# Lab Notebook: Minibinder Against a Response Regulator Domain

The target was a response regulatory domain-containing protein from *Mesorhizobium*.

Target sequence: MVTTVFIVDDHPLLLRGLADLIARDSGYRVIGTALDGRSALTMIRQDLPDVAVINLNMPGFSGLDLAFELGKETPTTRCVMLTAGASQSQLYEVIKAGVAGIVLKEAAIGTLLRCIHRVAAGGHWLPAEIVGEVLGSHSTSALRKTP

Starting minibinder, the first lead: DSEEEREEELQSDFFKLFKKFVQDGSLFDPDGREAAVQYIRSRAASKGASEEEAEEYAKVFLRLRRMLRDSLKDEEEEQ

Folding the sequences together gives this model.
């Protein structure tokens, strides 16, 4: 069984790199990509990927806006939020939107495929930095304030 | 403005309270889950949250609890 993945990021080089990373594993197939959230929403409605990897901070229609709409319209598509960092407020909203996984961009090479695998199986993923913040160990790198 | 500040204050309190349950060692207590949820809802209401907001608070708490549990498990035996 091949897990289908859709990737959304407004940075074209990162988007290409993520697609290449995922395509290295024959258990996964990137069936679409988009450079903005509005285009992604339209395409995901049509293609119904198993997993959507979504950049959190995109201009205009944000990754959070996209995740919220997908939760309403295509709940079979499970969302992984990809981000350089998130405030506490952003983390709260991501959880509220029902996002199943969060991956830090700096850790994506080492963790994204494992996250996608767990999320496709119905599980959840928090990065080690956010786990540390929630447990009260460390507060700075995973939940960087970006006012 | 004041609505945005109020929401941020409630969300900040949410994380403080979640961390308190972690530090108390009670977060994953199977007997205490429902009591913790009721406490979280009641705490939100006491800080001025509407009934709808308090219910959302409880749902987000349970989601974060589940996400944390999944992330702390290294066990694959359930497969």
């Amino acid at each position: 069984m091949v897990t289908t993945v859709f990737i959304v990021d407004d940075h074209p080089l990162l988007l290409r790199g993520l697609a290449d990373l995922i395509a290295r594993d024959s258990g996964y197939r990137v069936i679409g990509t988009a450079l903005d959230g509005r285009s992604a929403l339209t395409m995901i409605r049509q293609d119904l990927p198993d997993v959507a990897v979504i950049n959190l901070n995109m201009p205009g229609f944000s990754g959070l806006d996209l995740a919220f709409e997908l939760g309403k319209e295509t709940p079979t598509t499970r969302c992984v939020m990809l981000t350089a960092g998130a405030s506490q407020s952003q983390l709260y909203e991501v959880i509220k939107a029902g996002v199943a996984g969060i991956v830090l961009k700096e850790a994506a090479i080492g963790t994204l495929l494992r996250c996608i695998h767990r999320v496709a199986a119905g599980g959840h993923w928090l990065p080690a930095e956010i786990v540390g913040e929630v447990l009260g160990s460390h507060s700075t790198s995973a939940l960087r304030k970006t006012p | 403005d004041s609505e945005e500040e109020r929401e941020e204050e409630l969300q900040s309190d949410f994380f403080k309270l979640f961390k308190k349950f972690v530090q108390d060692g009670s977060l994953f207590d199977p007997d205490g889950r429902e009591a913790a949820v009721q406490y979280i809802r009641s705490r939100a209401a006491s800080k001025g949250a509407s009934e709808e907001e308090a219910e959302e608070y409880a749902k987000v708490f349970l989601r974060l609890r589940r996400m944390l549990r999944d992330s702390l498990k290294d066990e694959e035996e359930e497969q």

Every structure and binding outcome below was computed; none was measured at the bench.

## Q11Y, V60Y, M67G

Three binder positions changed. Gln11, on the first helix, hydrogen-bonded to the target's Ser89 and Glu93 and lay against its Tyr92. Val60, on the third helix, touched target Tyr92, Ile95 and Lys96. Met67, further along that helix, covered target Ile95, His124 and Leu126.

Binding to the target was assessed for this mutant, and it was predicted to be far weaker than the current lead's. The starting design stayed in place. The model could not place the mutant reliably, so its new contacts cannot be read. Glycine's missing side chain at 67 may have left apolar surface uncovered.

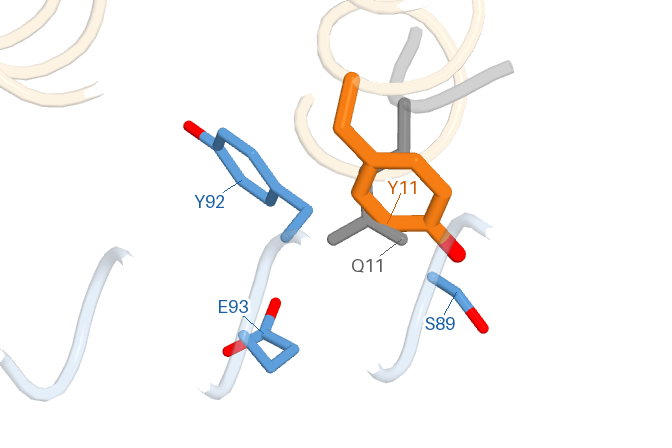
Close-up of Q11Y near target Ser89, Tyr92 and Glu93, with the old side chain gray, the new one orange and the target's residues blue. In every panel, a dashed line is a polar contact in that particular model; the description keeps to bonds found in a majority of the models.

## V22Y, L64F

Binder Val22, near the end of the first helix, rested on target Leu135. Leu64, mid-way along the third helix, touched target Ile95.

Compared with the current lead, this pair was predicted to enhance affinity for the target, and the mutant became the new lead. Tyr22 kept its contact with Leu135, while Phe64 held Ile95 and also reached Leu126 and Val134. The larger aromatic ring probably covered more apolar surface, though the two changes were never separated.

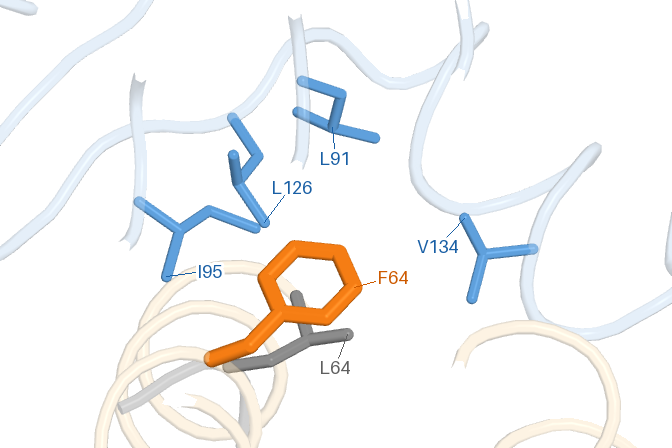
Close-up of L64F with target Leu91, Ile95, Leu126 and Val134.

## M67S, E76A

Binder Met67 still covered target Ile95, His124 and Leu126. Glu76, near the end of the third helix, had no lasting contact with the target.

With both changes installed, the binder was predicted to prove inferior, so the lead was kept. Ser67 still met His124 and Leu126 but let go of Ile95. A small polar side chain likely suits this apolar patch less well than methionine.

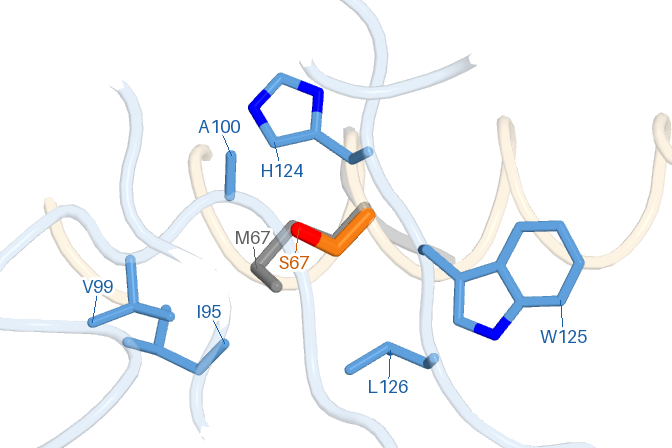
Close-up of M67S with target Ile95, Val99, Ala100, His124, Trp125 and Leu126.

## Q11H, E75M

In the current lead, binder Gln11 hydrogen-bonded to target Ser89 and lay against Tyr92. Glu75, on the outer part of the third helix, only grazed target Ala128.

Predicted affinity stood about level with that of the current lead, which was retained. His11 kept the hydrogen bond to Ser89 and the contact with Tyr92. Met75 settled against Ala128 and Val131, but that added apolar contact brought no clear predicted gain.

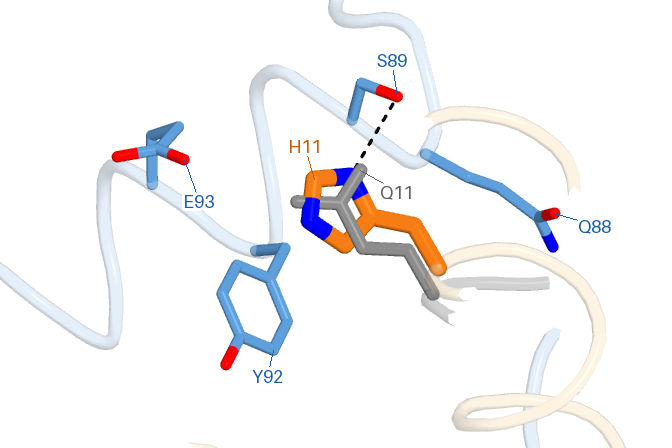
Close-up of Q11H with target Gln88, Ser89, Tyr92 and Glu93.

## F15Y, F64V, E76I

Binder Phe15, on the first helix, sat against target Gln88, Leu91, Tyr92 and Ile95. Phe64 covered target Ile95, Leu126 and Val134, and Glu76 again had no lasting contact.

The mutant was predicted to bind the target much less strongly than the current lead, which stayed. Tyr15 gained hydrogen bonds to the backbone of Gln88 and Tyr92 and kept most of its neighbors, yet Val64 retained only Ile95. The smaller side chain at 64 may have cost apolar contact, but the share of each change is unknown.

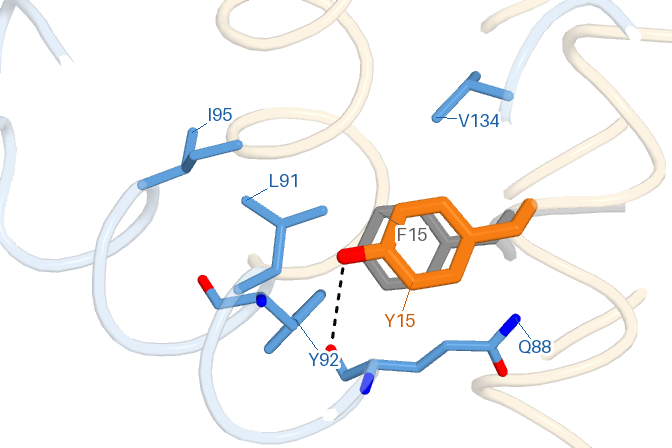
Close-up of F15Y with target Gln88, Leu91, Tyr92, Ile95 and Val134.

## G25V, E56P, M67R

Binder Gly25, in a loop, had no lasting target contact. Glu56, early in the third helix, hydrogen-bonded to target Tyr92 and formed a salt bridge with target Lys96. Met67 covered target Ile95, His124 and Leu126.

This trio was predicted to reduce affinity for the target severely, and the lead did not change. No reliable placement emerged, so the new contacts are unknown. Proline at 56 removed the negative charge facing Lys96, a plausible part of the loss.

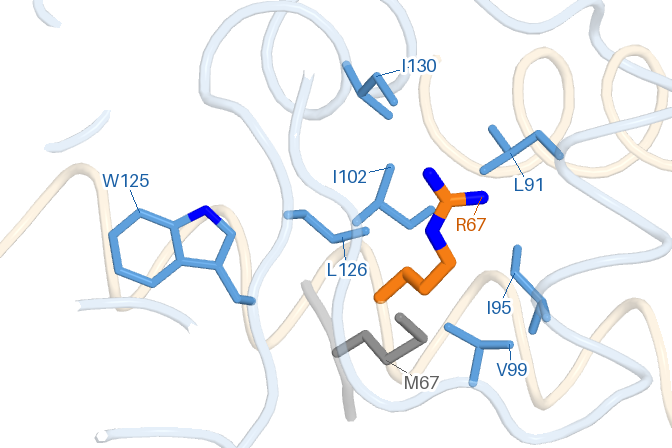
Close-up of M67R, the variant laid onto the earlier design's pose, with target Leu91, Ile95, Val99, Ile102, Trp125, Leu126 and Ile130.

## Q11L, F18G, E56I

Binder Gln11 hydrogen-bonded to target Ser89 and touched Tyr92. Phe18, on the first helix, rested on target Val134. Glu56 held its hydrogen bond to target Tyr92 and its salt bridge with target Lys96.

With these changes, the binder was predicted to prove inferior to the current lead, which was kept. Leu11 touched Ser89 and Tyr92 without a hydrogen bond, Gly18 merely brushed Leu135, and Ile56 met Lys96 without an opposite charge. Lost polar and charged pairing probably contributed, although no single change can be blamed.

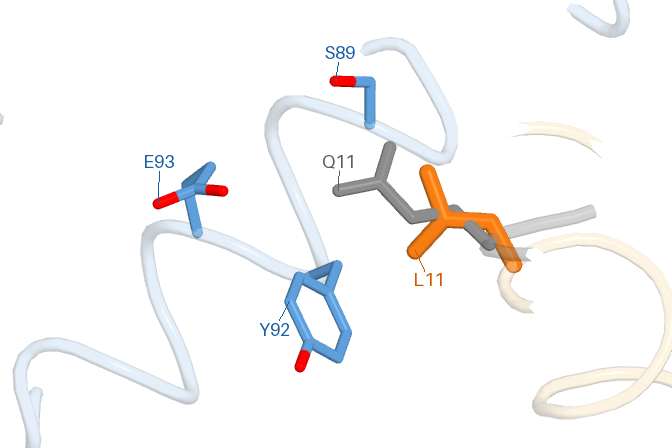
Close-up of Q11L with target Ser89, Tyr92 and Glu93.

## D1M, Y57M, L72K

Binder Asp1, at the chain's start, had no lasting target contact. Tyr57, on the third helix, lay against target Tyr92. Leu72, further along, touched target Val131 and Leu135.

Predicted affinity stood about level with that of the current lead, and nothing was carried forward. Met57 kept Tyr92, whereas Lys72 had no lasting contact. The apolar contacts of Leu72 therefore seem dispensable in this setting.

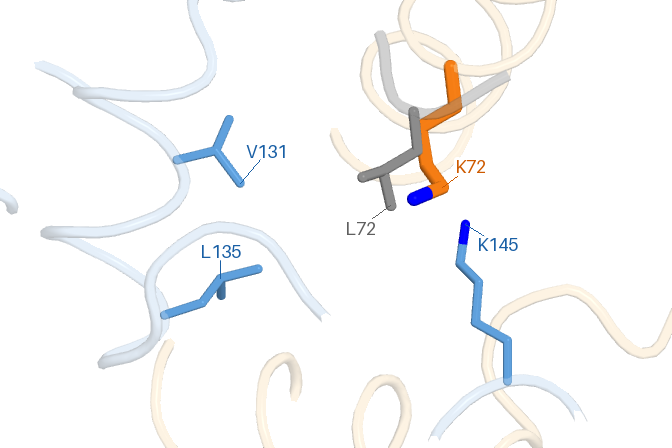
Close-up of L72K with target Val131, Leu135 and Lys145.

## S71A, E76Q

Binder Ser71, on the third helix, hydrogen-bonded to the backbone of target Leu126. Glu76 made no lasting contact.

The mutant was predicted to bind the target about as strongly as the current lead, which remained. Ala71 lost the hydrogen bond but lay against Leu126, and Gln76 stayed free of the target. Apolar contact may have offset the missing hydrogen bond.

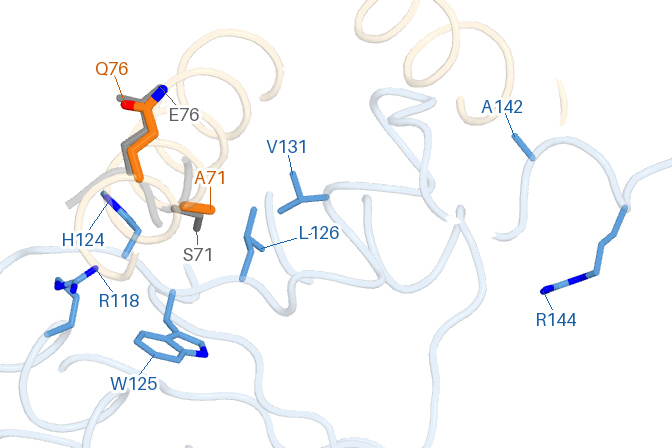
Close-up of S71A and E76Q with target Arg118, His124, Trp125, Leu126, Val131, Ala142 and Arg144.

## F14L, L27Q, F64L

Binder Phe14, on the first helix, lay against target Tyr92. Leu27, in a loop, grazed target Leu135. Phe64 covered target Ile95, Leu126 and Val134.

Compared with the current lead, this mutant was predicted to have far lower affinity for the target, so it was set aside. Leu14 still met Tyr92, Gln27 lost its slight contact, and Leu64 kept Ile95 and Val134 but not Leu126. Lost aromatic bulk may have mattered, but these modest shifts do not fully explain so large a drop.

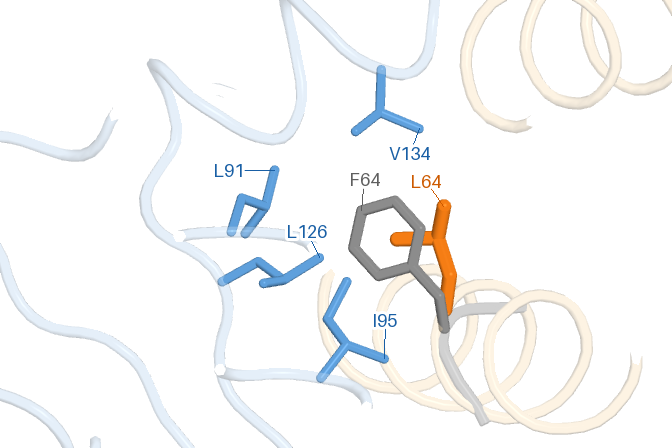
Close-up of F64L with target Leu91, Ile95, Leu126 and Val134.

## R63M, L72Y, E76Q

Binder Arg63, on the third helix, hydrogen-bonded to the backbone of target Ile95 and Lys96 and lay against Ile95 and Gly98. Leu72 touched target Val131 and Leu135, and Glu76 had no lasting contact.

With all three installed, the binder was predicted to prove roughly equivalent, and the lead stood. Met63 lost the hydrogen bonds but covered Ile95 and Lys96. Tyr72 kept Val131 and reached Arg144, Lys145, Thr146 and Pro147; Gln76 stayed free. The new contacts at 72 may have compensated for losses at 63.

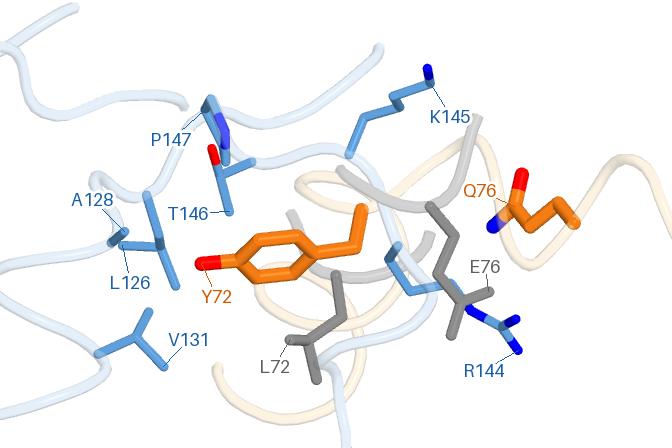
Close-up of L72Y and E76Q with target Leu126, Ala128, Val131, Arg144, Lys145, Thr146 and Pro147.

## F15M, R63D

Binder Phe15 sat against target Gln88, Leu91, Tyr92 and Ile95. Arg63 hydrogen-bonded to the backbone of target Ile95 and Lys96.

Predicted affinity fell far below that of the current lead, which was retained. Met15 kept Gln88 and moved to Glu133 and Val134, losing its other neighbors. Asp63 only grazed Ile95. Its shorter side chain probably could not replace arginine's reach, but the two changes were not tested apart.

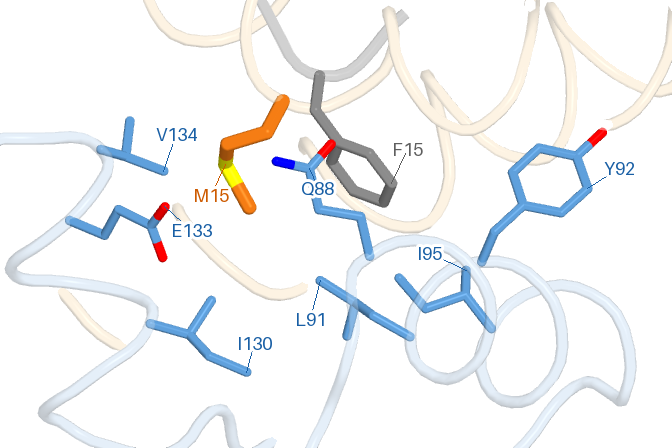
Close-up of F15M with target Gln88, Leu91, Tyr92, Ile95, Ile130, Glu133 and Val134.

## F18I, K19G, Y57F

Binder Phe18 rested on target Val134. Its neighbor Lys19 touched target Leu135 and Gly136, and Tyr57 lay against target Tyr92.

This mutant was predicted to bind the target more strongly than the current lead, and it became the new lead. Ile18 kept Val134, Gly19 merely brushed Val134 and Leu135, and Phe57 kept Tyr92. These contacts do not explain the gain, and no one change can claim it.

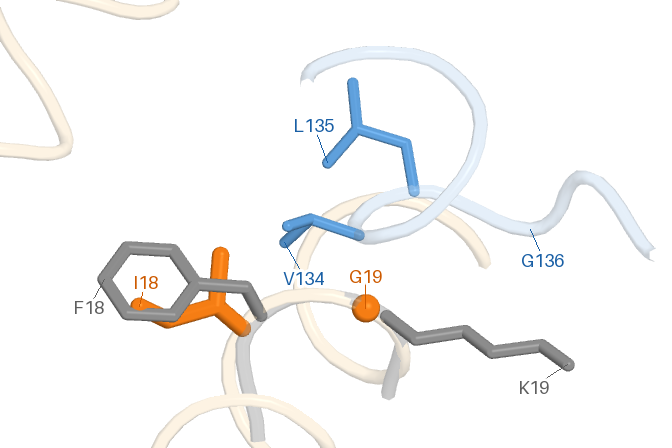
Close-up of K19G and F18I with target Val134, Leu135 and Gly136.

## S12K, Y39A, D70E

Binder Ser12, on the first helix, grazed target Gln88. Tyr39, on the second helix, had no lasting target contact. Asp70, on the third helix, hydrogen-bonded to target His124, both backbone and side chain, while its own backbone hydrogen-bonded to target Arg118.

The trio was predicted to roughly preserve affinity for the target, so the lead was unchanged. Lys12 still grazed Gln88, and Ala39 remained without contact. Glu70 kept both hydrogen bonds to His124 and added Gly123, but lost the one to Arg118. Keeping the acidic group probably helped.

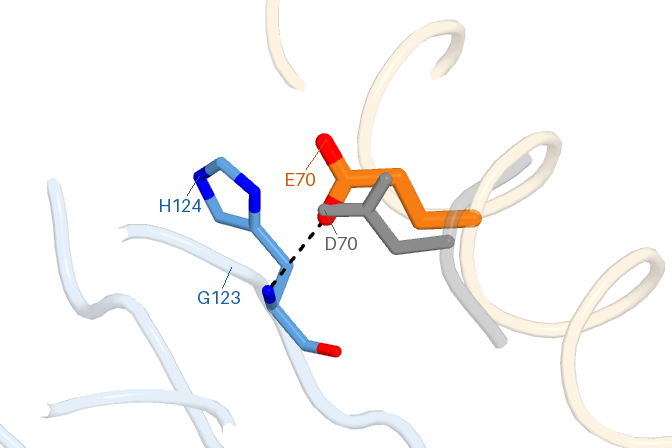
Close-up of D70E with target Gly123 and His124.

## Q11W, F57L, D70N

Binder Gln11 hydrogen-bonded to target Ser89 and touched Tyr92. Phe57 lay against target Tyr92. Asp70 hydrogen-bonded to target His124 and, through its backbone, to Arg118.

With these changes, the binder was predicted to prove inferior, and the lead stayed. Trp11 touched Ser89 and Tyr92 without a hydrogen bond, Leu57 kept Tyr92, and Asn70 retained only the hydrogen bond to His124's side chain. Reduced polar pairing is a likely contributor.

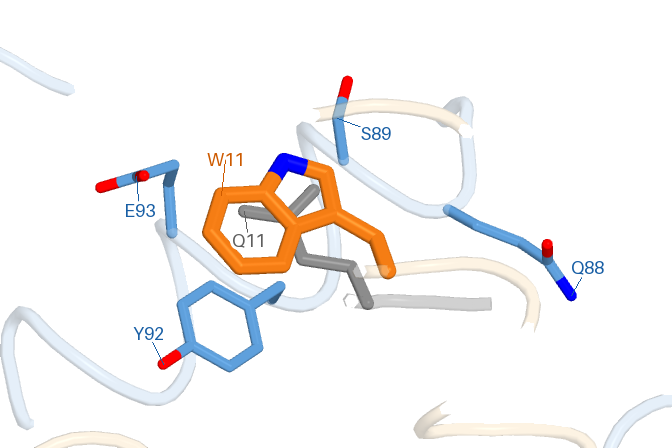
Close-up of Q11W with target Gln88, Ser89, Tyr92 and Glu93.

## D70E, K73D

Binder Asp70 had the same hydrogen bonds to target His124 and Arg118. Lys73, also on the third helix, had no lasting target contact.

Predicted affinity was about level with that of the current lead, which was kept. Glu70 again held His124 through both hydrogen bonds while losing Arg118, and Asp73 stayed free of the target. The shared acidic group offers a simple reason for the tolerance at 70.

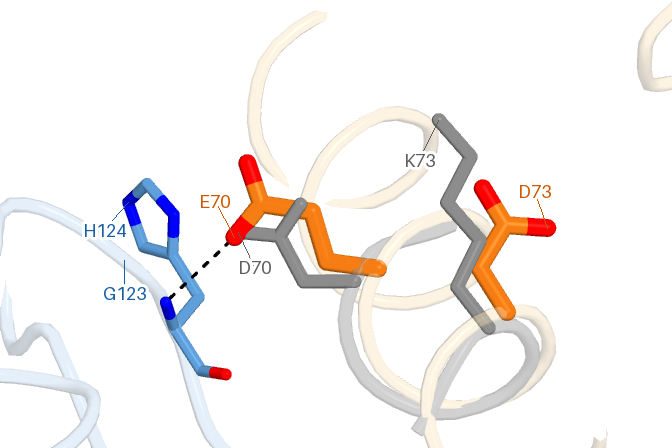
Close-up of D70E and K73D with target Gly123 and His124.

## Q11H, F64L, E77Q

Binder Gln11 hydrogen-bonded to target Ser89 and touched Tyr92. Phe64 covered target Ile95, Leu126 and Val134. Glu77, late in the third helix, had no lasting contact.

The mutant was predicted to bind the target about as strongly as the current lead, which remained. His11 kept the hydrogen bond and Tyr92, Leu64 kept only Ile95, and Gln77 stayed free. Leucine is also apolar, which may be why it was tolerated at 64 here.

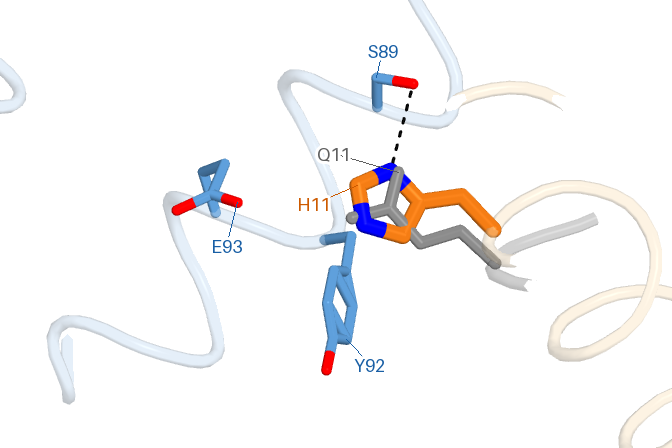
Close-up of Q11H with target Ser89, Tyr92 and Glu93.

## E56R, R63T, E75R

Binder Glu56 hydrogen-bonded to target Tyr92 and formed a salt bridge with target Lys96. Arg63 hydrogen-bonded to the backbone of target Ile95 and Lys96. Glu75 had no lasting contact.

Compared with the current lead, this trio was predicted to reduce affinity for the target, and the lead held. Arg56 sat close to Lys96, Thr63 kept only Ile95, and Arg75 lay against Ala128 and Val131. Like charges at 56 and Lys96 probably repelled each other.

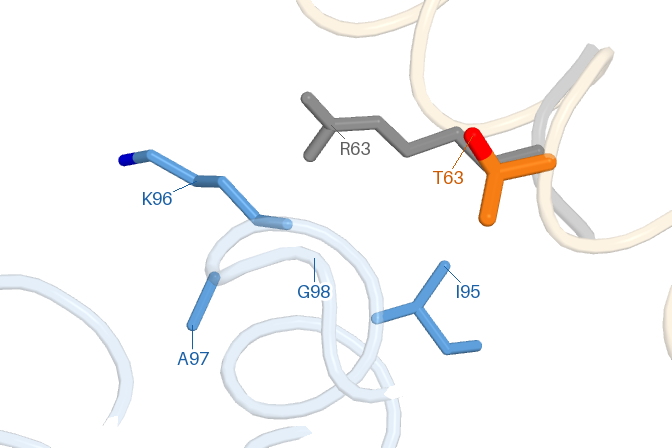
Close-up of R63T with target Ile95, Lys96, Ala97 and Gly98.

## The overall best design

The best design carried V22Y, L64F, F18I, K19G and Y57F, and was predicted to bind more strongly than the starting design.

Final binder sequence: DSEEEREEELQSDFFKLIGKFYQDGSLFDPDGREAAVQYIRSRAASKGASEEEAEEFAKVFLRFRRMLRDSLKDEEEEQ

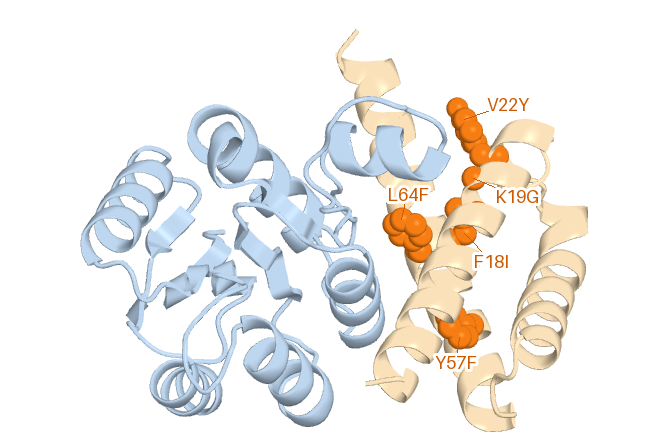
The whole final complex, with the target pale blue, the binder pale orange and the side chains that differ from the start as orange spheres.

## What this target wants from a binder

The predictions favor two binder helices, the first and third, sharing an apolar core. Phe15 belongs at its center, against target Leu91, Tyr92 and Ile95: both replacements came with large predicted losses, though always in company. Position 64 favors an apolar side chain. Phenylalanine arrived with a gain, while leucine fared very differently in different company. At 67, methionine looks safer than glycine, serine or arginine.

Around that core, charge and polarity matter. Glu56 suits target Lys96, and every replacement there accompanied a predicted loss. An acid at 70 suits target His124, with aspartate and glutamate about equal. At 11, glutamine or histidine can pair with target Ser89; tyrosine, leucine and tryptophan all came in weaker mutants. Arg63 pairs with target backbone, and although methionine was tolerated once, aspartate and threonine are best avoided.

Positions 71 and 72 appear more forgiving. Since changes were always made together, all these preferences remain provisional.